A helical protein surface poses a mixed chemical problem: long charged side chains stand beside small or nonpolar ones, and a binder has to fit the uneven shape without burying a charge that has no partner. The site considered here, on an N-acetylmuramoyl-L-alanine amidase, was largely such a surface, and the binder was an antibody Fv. Every structure and every judgment about binding below came from computation, not from experiment.

Target sequence: MRKIEKIIIHCSATPPQSDIGVREIDMWHKERGWKGCGYHYVIKRDGEIQKGRGVEEIGAHTKGFNAKSIGICLVGGVDKNGKARDTKTQKQEASLRALLGELTEEFKGAEVLGHRDLDPNKECPSFDVRRWLNV

Starting design: VH: QVQLVQSGAEVKKPGASVKVSCKAFGYLNKYSAIHWVRQAPGQGLEWVGWIFFGNGETNYAQKFQGRVTMTRDTSISTAYMELSRLRSDDTAVYYCARSWFGASALNIWGQGTMVTVSS VL: DIQMTQSPSSVSASVGDRVTIACRASESVSIFLNWYQQRPGKAPQLLIYAADILKSGVPSRFSGSGSGTDFTLTINSLQPEDFATYYCQQSSNSPLTFGGGTKLEIK

Predicted structure:
Amino acid sequence: MRKIEKIIIHCSATPPQSDIGVREIDMWHKERGWKGCGYHYVIKRDGEIQKGRGVEEIGAHTKGFNAKSIGICLVGGVDKNGKARDTKTQKQEASLRALLGELTEEFKGAEVLGHRDLDPNKECPSFDVRRWLNV
Amino acid sequence: QVQLVQSGAEVKKPGASVKVSCKAFGYLNKYSAIHWVRQAPGQGLEWVGWIFFGNGETNYAQKFQGRVTMTRDTSISTAYMELSRLRSDDTAVYYCARSWFGASALNIWGQGTMVTVSS
Amino acid sequence: DIQMTQSPSSVSASVGDRVTIACRASESVSIFLNWYQQRPGKAPQLLIYAADILKSGVPSRFSGSGSGTDFTLTINSLQPEDFATYYCQQSSNSPLTFGGGTKLEIK
Repeated sequence: MRKIEKIIIHCSATPPQSDIGVREIDMWHKERGWKGCGYHYVIKRDGEIQKGRGVEEIGAHTKGFNAKSIGICLVGGVDKNGKARDTKTQKQEASLRALLGELTEEFKGAEVLGHRDLDPNKECPSFDVRRWLNV
Repeated sequence: QVQLVQSGAEVKKPGASVKVSCKAFGYLNKYSAIHWVRQAPGQGLEWVGWIFFGNGETNYAQKFQGRVTMTRDTSISTAYMELSRLRSDDTAVYYCARSWFGASALNIWGQGTMVTVSS
Repeated sequence: DIQMTQSPSSVSASVGDRVTIACRASESVSIFLNWYQQRPGKAPQLLIYAADILKSGVPSRFSGSGSGTDFTLTINSLQPEDFATYYCQQSSNSPLTFGGGTKLEIK
């Protein structure tokens, strides 16, 4: 089993009306020449949790951090004009908290953070994960 | 599997204090909150408060503010609830329960601790 | 405080029946509504969170619905182990508050 040190939260950078899922992300990542969906989990706008890559597979979501991390994608992250915005739905928030609870119990000691916490040039996932976790 | 095991039953006189422990067996991560919920005999559930395990921050129901103190010891994965100036209507089973990340779905519960307050 | 009102307070039903339990909040709690099952002498157990999401391992005969102030727990095709007391609980506002419970008895 891969040692997991980080659980990294991303967004799809899609507007609210684009409720895509793992199938669409898999297609888009293949179009870029990748093996398929780079995330391990995708949370749709209605809160449905979809599995991407298996947790034993190295993801393709955060340069330099993929080998020891789990990638979770929240569908959304921009407004209708393409500007970064916290677009999480209430069901996505509930599903994310539940999934993180399960993953942090499975992967003891793993740190939960957002993509932008590891890449200062990114706004993904369009909210402050560390601040959000303190609620 | 995380399991919460509570200290044993207590009998107290009015005016005394009680301190109930809740030990987690298995990993209890820094993102967990430990809640305390009580149930008087034949009655429903009443939330007392929570403690965030990562930083020790607490949130108490106003009814208990000033009489309840919640603490935790991260080195032994244990949370505590102390209730002071006990009165007969504090007689209840006191449960500890864990939530994920401060979200308040209580997904794992201790077995309960009966506290009886009688003269 | 947000008051949670459950109805009915008790119900008698047979194995195989469909049962519906209602929960009303005194003000909107959005989707922040959880359901618990408590068997006699035991601690409560989480069934449903965020109004309609089943906790992992909970049988699919349980379902939840609702948002805002009106919520429903439905149990399809009751099994012998389902005879227990059920509580709703809001997590929108402090203090967290529970409904008064619904006791489901075998008939």

Binder residues carry H: or L: for the heavy or light chain, target residues have no prefix, and numbering runs sequentially along each chain. At the start, the light chain met the target helix around Q90 and K91, CDR-H3 lay across R97 to E105, and CDR-H1 reached T104, K108, V112 and L133.

## Candidate 1: L:F32

The mutation L:F32->W, in CDR-L1, improved predicted binding. Phenylalanine had only grazed Q90, whereas tryptophan rested against Q90, E93 and A94. The larger ring probably spanned a gap to the next turn of the helix. This candidate became the working design.

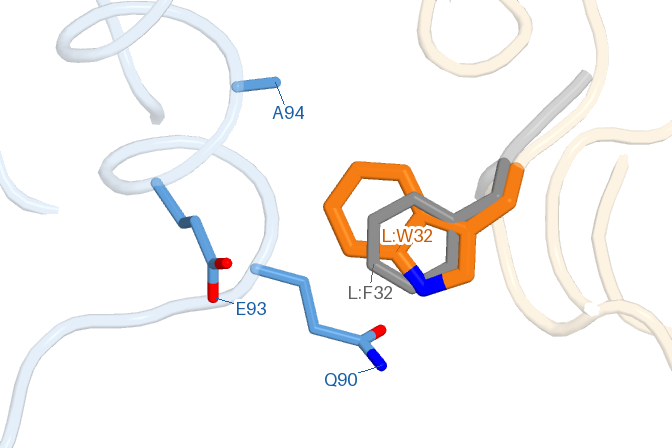
L:F32->W beside Q90, E93 and A94, with the old side chain gray, the new one orange and target residues blue. These views use one predicted model apiece and draw its polar contacts as dashes; a bond that most other predictions lack is treated as absent in the text.

## Candidate 2: L:W32

With L:W32->L, the candidate scored below the working design. Leucine kept no lasting contact with the patch that tryptophan had covered, suggesting that hydrophobicity was of little use without reach. Tryptophan stayed.

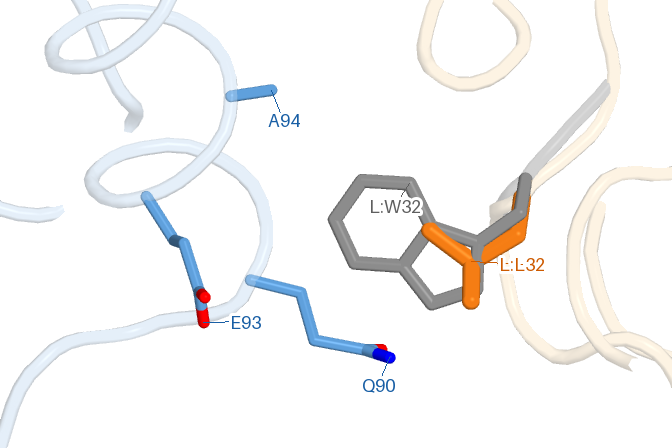
L:W32->L with target residues Q90, E93 and A94.

## Candidate 3: L:I31

Next door in CDR-L1, L:I31->V was expected to hurt and was not kept. Both side chains lay against Q90 and K91, so the contacts did not explain the difference. Valine, shorter by a carbon, may have fitted less snugly.

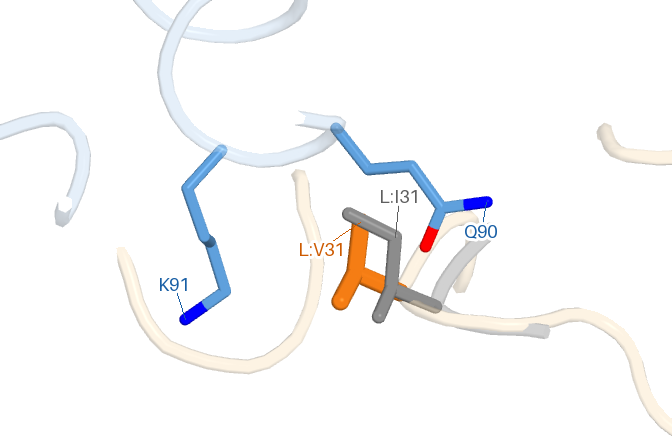
L:I31->V next to target residues Q90 and K91.

## Candidate 4: H:F101

The CDR-H3 mutation H:F101->V gave a design predicted to bind more tightly. Phenylalanine had covered L100, G101 and L133. Valine kept only L133, but its backbone hydrogen-bonded to R97, as this position had in the starting design. Meanwhile H:W100 gained L100 and L133, and H:A103 settled against R97. The smaller residue apparently made room for its aromatic neighbour, and it was carried forward.

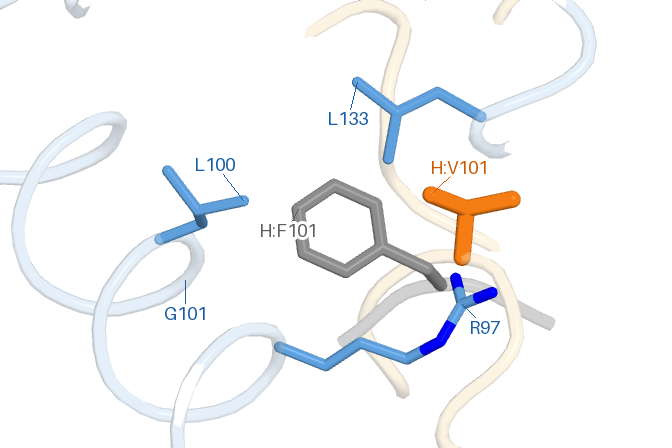
H:F101->V among target residues R97, L100, G101 and L133.

## Candidate 5: L:I31

Predicted binding was greatly reduced by L:I31->L. Leucine still touched Q90 and K91, although the distant framework residue H:V2 lost contact with E105. The local contacts offered no clear reason for so large a drop; moving the branch point of the side chain may have shifted how the Fv sat. Isoleucine remained.

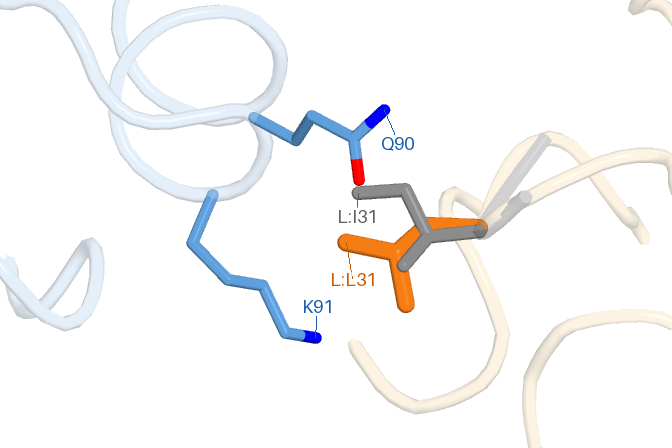
L:I31->L alongside target residues Q90 and K91.

## Candidate 6: H:W100

The candidate carrying H:W100->M in CDR-H3 was expected to be a much weaker binder. Tryptophan had pressed against R97, L100, G101 and L133 and hydrogen-bonded to T104. With methionine, the complex could not be modelled reliably, and the mutation was discarded. Glycine leaves an open patch on a helix, and a flat ring plausibly covered G101 better than a flexible chain could.

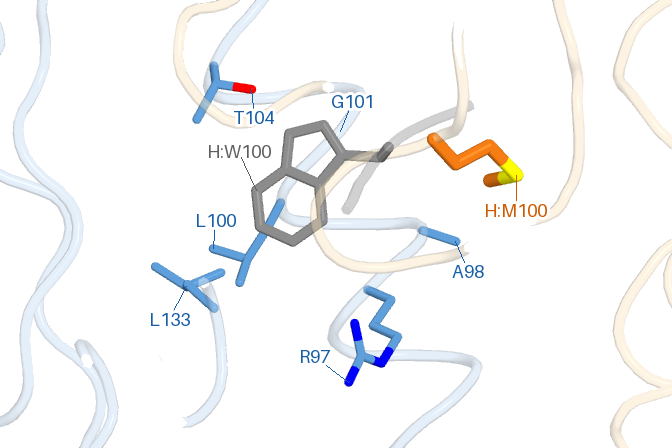
H:W100->M with target residues R97, L100, G101, T104 and L133.

## Candidate 7: L:D52

In CDR-L2, L:D52->Y scored far below the working design. Aspartate had formed a salt bridge with K91, while tyrosine merely leaned on that lysine. The backbone hydrogen bond from L:A50 to K91 also disappeared, as did the contact of H:V2 with E105. Depriving the lysine of its polar partners was the likely cost, and aspartate was retained.

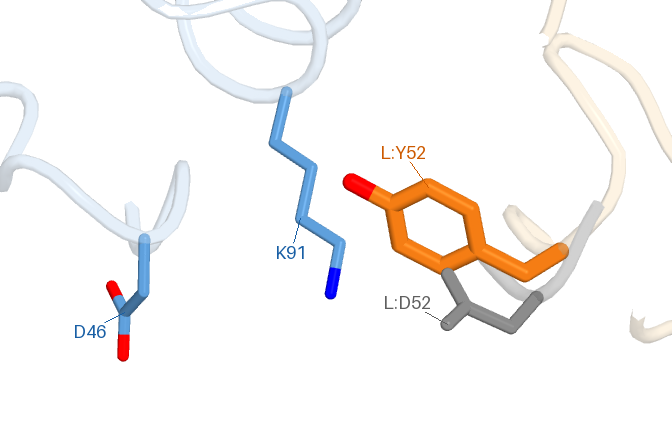
L:D52->Y near target residues D46 and K91.

## Candidate 8: L:W32

L:W32->Q reduced predicted binding and was dropped. Glutamine could in principle have hydrogen-bonded to Q90 or E93, but it formed no stable contact in place of the ring's packing. A flexible polar group seemed a poor substitute for a broad surface.

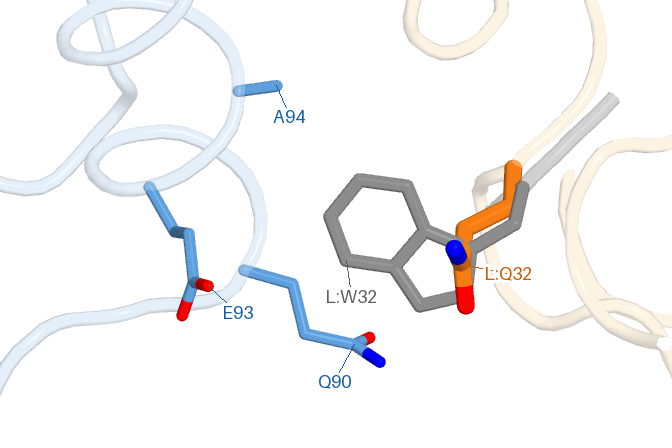
L:W32->Q facing target residues Q90, E93 and A94.

## Candidate 9: L:W32

The revertant L:W32->F was predicted to bind more weakly. Phenylalanine again only brushed Q90, leaving E93 and A94 uncovered. Elsewhere H:F52 gained contact with N134 and H:V2 lost E105. Tryptophan's advantage thus persisted after the change in CDR-H3, and the working design stood.

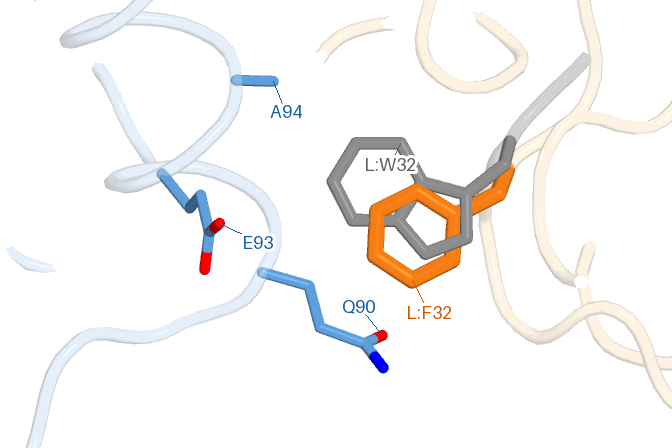
L:W32->F shown with target residues Q90, E93 and A94.

## Candidate 10: CDR-H1, CDR-H3 and CDR-L1

The combination H:Y31->F/H:R98->L/H:G102->N/L:I31->V sharply reduced predicted binding. No trustworthy model of the complex emerged, so only the old contacts could be read. H:Y31 had lain against T104, V112, L133 and V135 and hydrogen-bonded to the V112 backbone, and H:R98 had formed a salt bridge with E105. H:G102 had skimmed R97, while L:I31 had touched Q90 and K91.

Removing the tyrosine hydroxyl and the arginine charge could each have mattered, as could replacing a flexible glycine, and L:I31->V had already scored lower alone. The large loss could not be assigned to any one mutation, and the set was discarded.

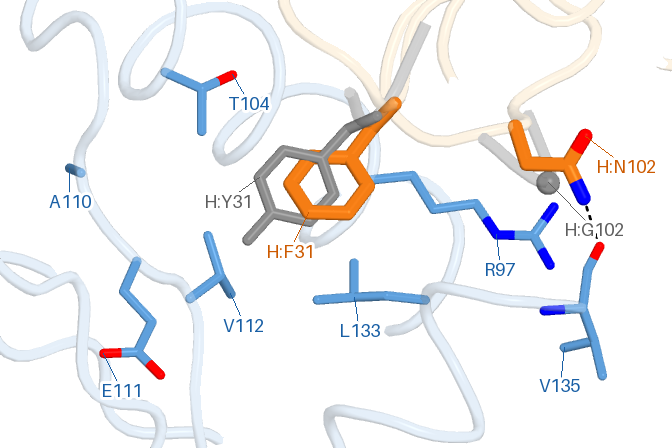
H:Y31->F/H:G102->N with target residues including R97, T104, V112, L133 and V135.

## Candidate 11: CDR-H3, CDR-L1 and CDR-L3

The combination H:W100->F/H:A105->M/L:I31->V/L:L96->W improved predicted binding. H:F100 preserved the packing against R97, L100, G101 and L133, without tryptophan's hydrogen bond to T104. H:M105 just reached A94 and A98, where alanine had made no lasting contact. L:V31 kept Q90 and K91, and neither L:L96 nor L:W96 steadily engaged the target. Elsewhere L:Y49 gained S95 and L:I53 gained G47 and K91, while the L:A50 backbone lost its hydrogen bond to K91.

The light chain may have been reseated, but no single mutation could take the credit. All four entered the working design, including the valine that had been unfavorable alone.

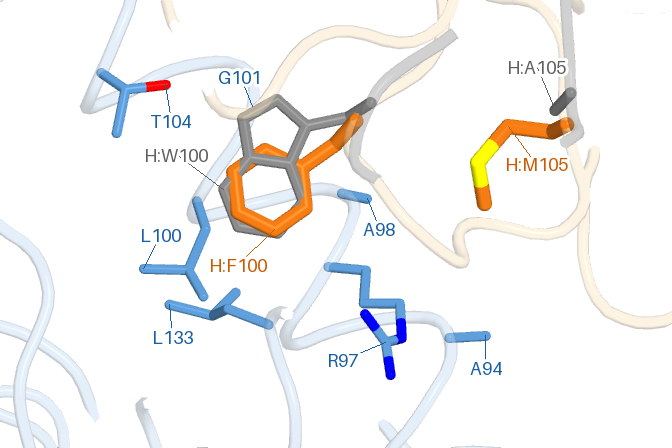
H:W100->F/H:A105->M with target residues including A94, R97, A98, L100, G101 and L133.

## Candidate 12: L:W32

Predicted binding was essentially unchanged by L:W32->Y. Tryptophan by then contacted Q90 and E93, and tyrosine held only Q90. A ring long enough to sit firmly on Q90, which phenylalanine had not done earlier, seemed sufficient in this background. The working design kept tryptophan.

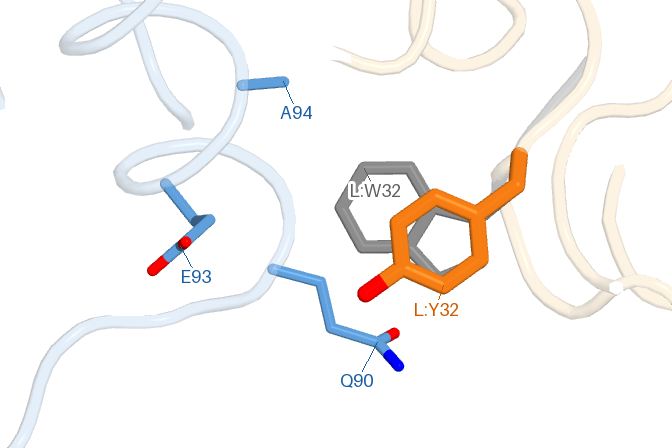
L:W32->Y beside target residues Q90, E93 and A94.

## Candidate 13: H:G102

H:G102->K, in CDR-H3, scored about level with the working design. Where glycine had scarcely met R97, lysine extended along N134 and V135 and hydrogen-bonded to the N134 backbone. However, H:V101 lost its backbone hydrogen bond to R97, and L:I53 left G47. Gains and losses may have cancelled, and glycine stayed.

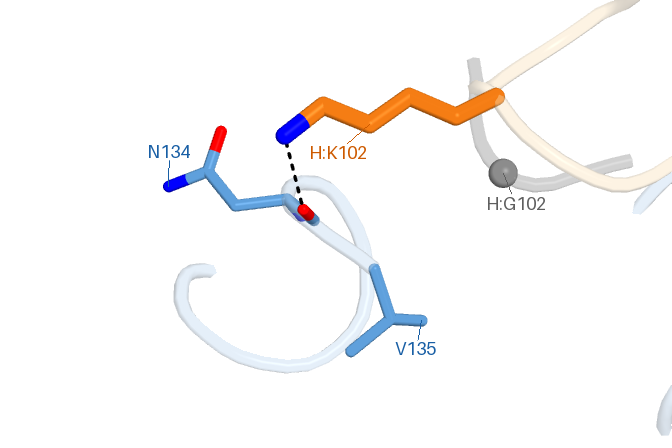
H:G102->K near target residues N134 and V135, with the old binder superimposed on the new pose.

## Candidate 14: H:F100

With H:F100->Q, the Fv was expected to be a weaker binder. Glutamine touched G101 and hydrogen-bonded to its backbone, but gave up R97, L100 and L133. Around it, H:V101 reached L100, and hydrogen bonds linked H:E57 to N134 and L:A50 to K91, while H:V2, H:A103 and L:Y49 lost contact with E105, R97 and A94, respectively. The added polar bonds apparently did not repay the lost packing, so phenylalanine was retained.

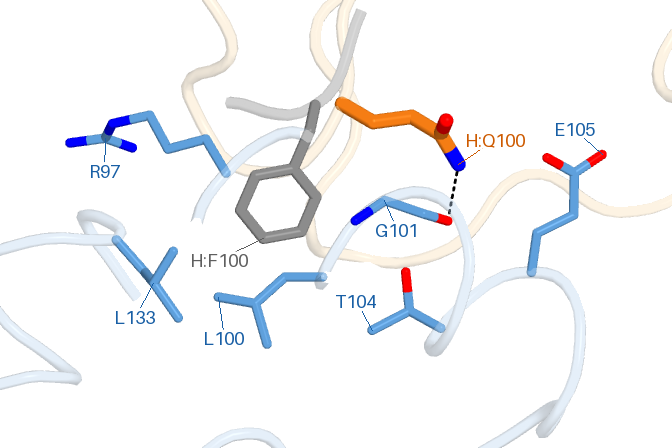
H:F100->Q among target residues including R97, L100, G101 and L133.

## Candidate 15: H:F52

The CDR-H2 mutation H:F52->N was expected to help. Phenylalanine had rested on V135, whereas asparagine hydrogen-bonded to the backbone of N134. H:N55 gained a bond to that backbone too, and H:V101 took over the contact with V135. A small amide probably suited the exposed backbone at the end of the target chain, especially with another residue supplying the packing. The mutation was kept.

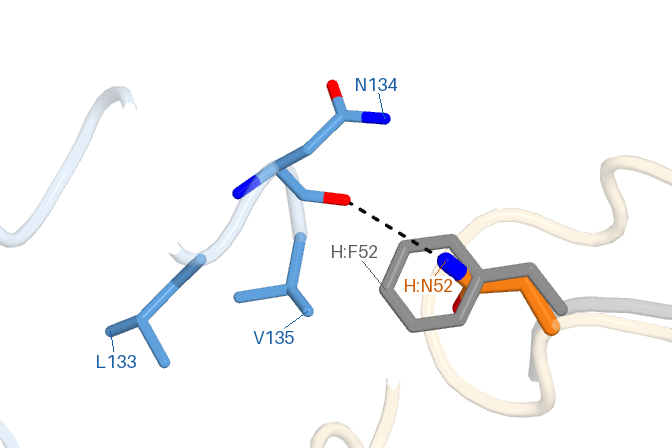
H:F52->N next to target residues L133, N134 and V135.

## The final design and what the predictions favored

Candidate 15 was the best overall, scoring far above the start with a confidently modelled interface. It carried H:F52->N/H:W100->F/H:F101->V/H:A105->M/L:I31->V/L:F32->W/L:L96->W.

Final design: VH: QVQLVQSGAEVKKPGASVKVSCKAFGYLNKYSAIHWVRQAPGQGLEWVGWINFGNGETNYAQKFQGRVTMTRDTSISTAYMELSRLRSDDTAVYYCARSFVGASMLNIWGQGTMVTVSS VL: DIQMTQSPSSVSASVGDRVTIACRASESVSVWLNWYQQRPGKAPQLLIYAADILKSGVPSRFSGSGSGTDFTLTINSLQPEDFATYYCQQSSNSPWTFGGGTKLEIK

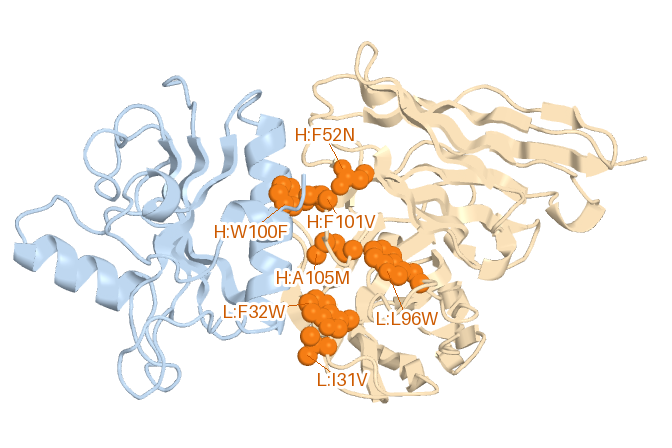
The whole final complex, with the target pale blue, the binder pale orange and side chains that differ from the start as orange spheres.

At the centre, the predictions favored an aromatic ring at H:100, lying over R97, L100, G101 and L133, with a compact valine beside it at H:101. On one flank they favored tryptophan or tyrosine at L:32 against Q90, and aspartate at L:52 opposite K91. On the other they favored asparagine at H:52, bonding to the N134 backbone. H:Y31 and H:R98 kept their polar links to V112 and E105 in the final model and looked worth preserving, although neither was tested alone.

The changes to avoid, by these predictions, were flexible nonaromatic chains at H:100, side chains at L:32 that fell short of the helix, and a bulky neutral residue in place of the acid at L:52. Even conservative swaps needed caution at L:31, where leucine scored far below isoleucine and valine advanced only in company with other mutations.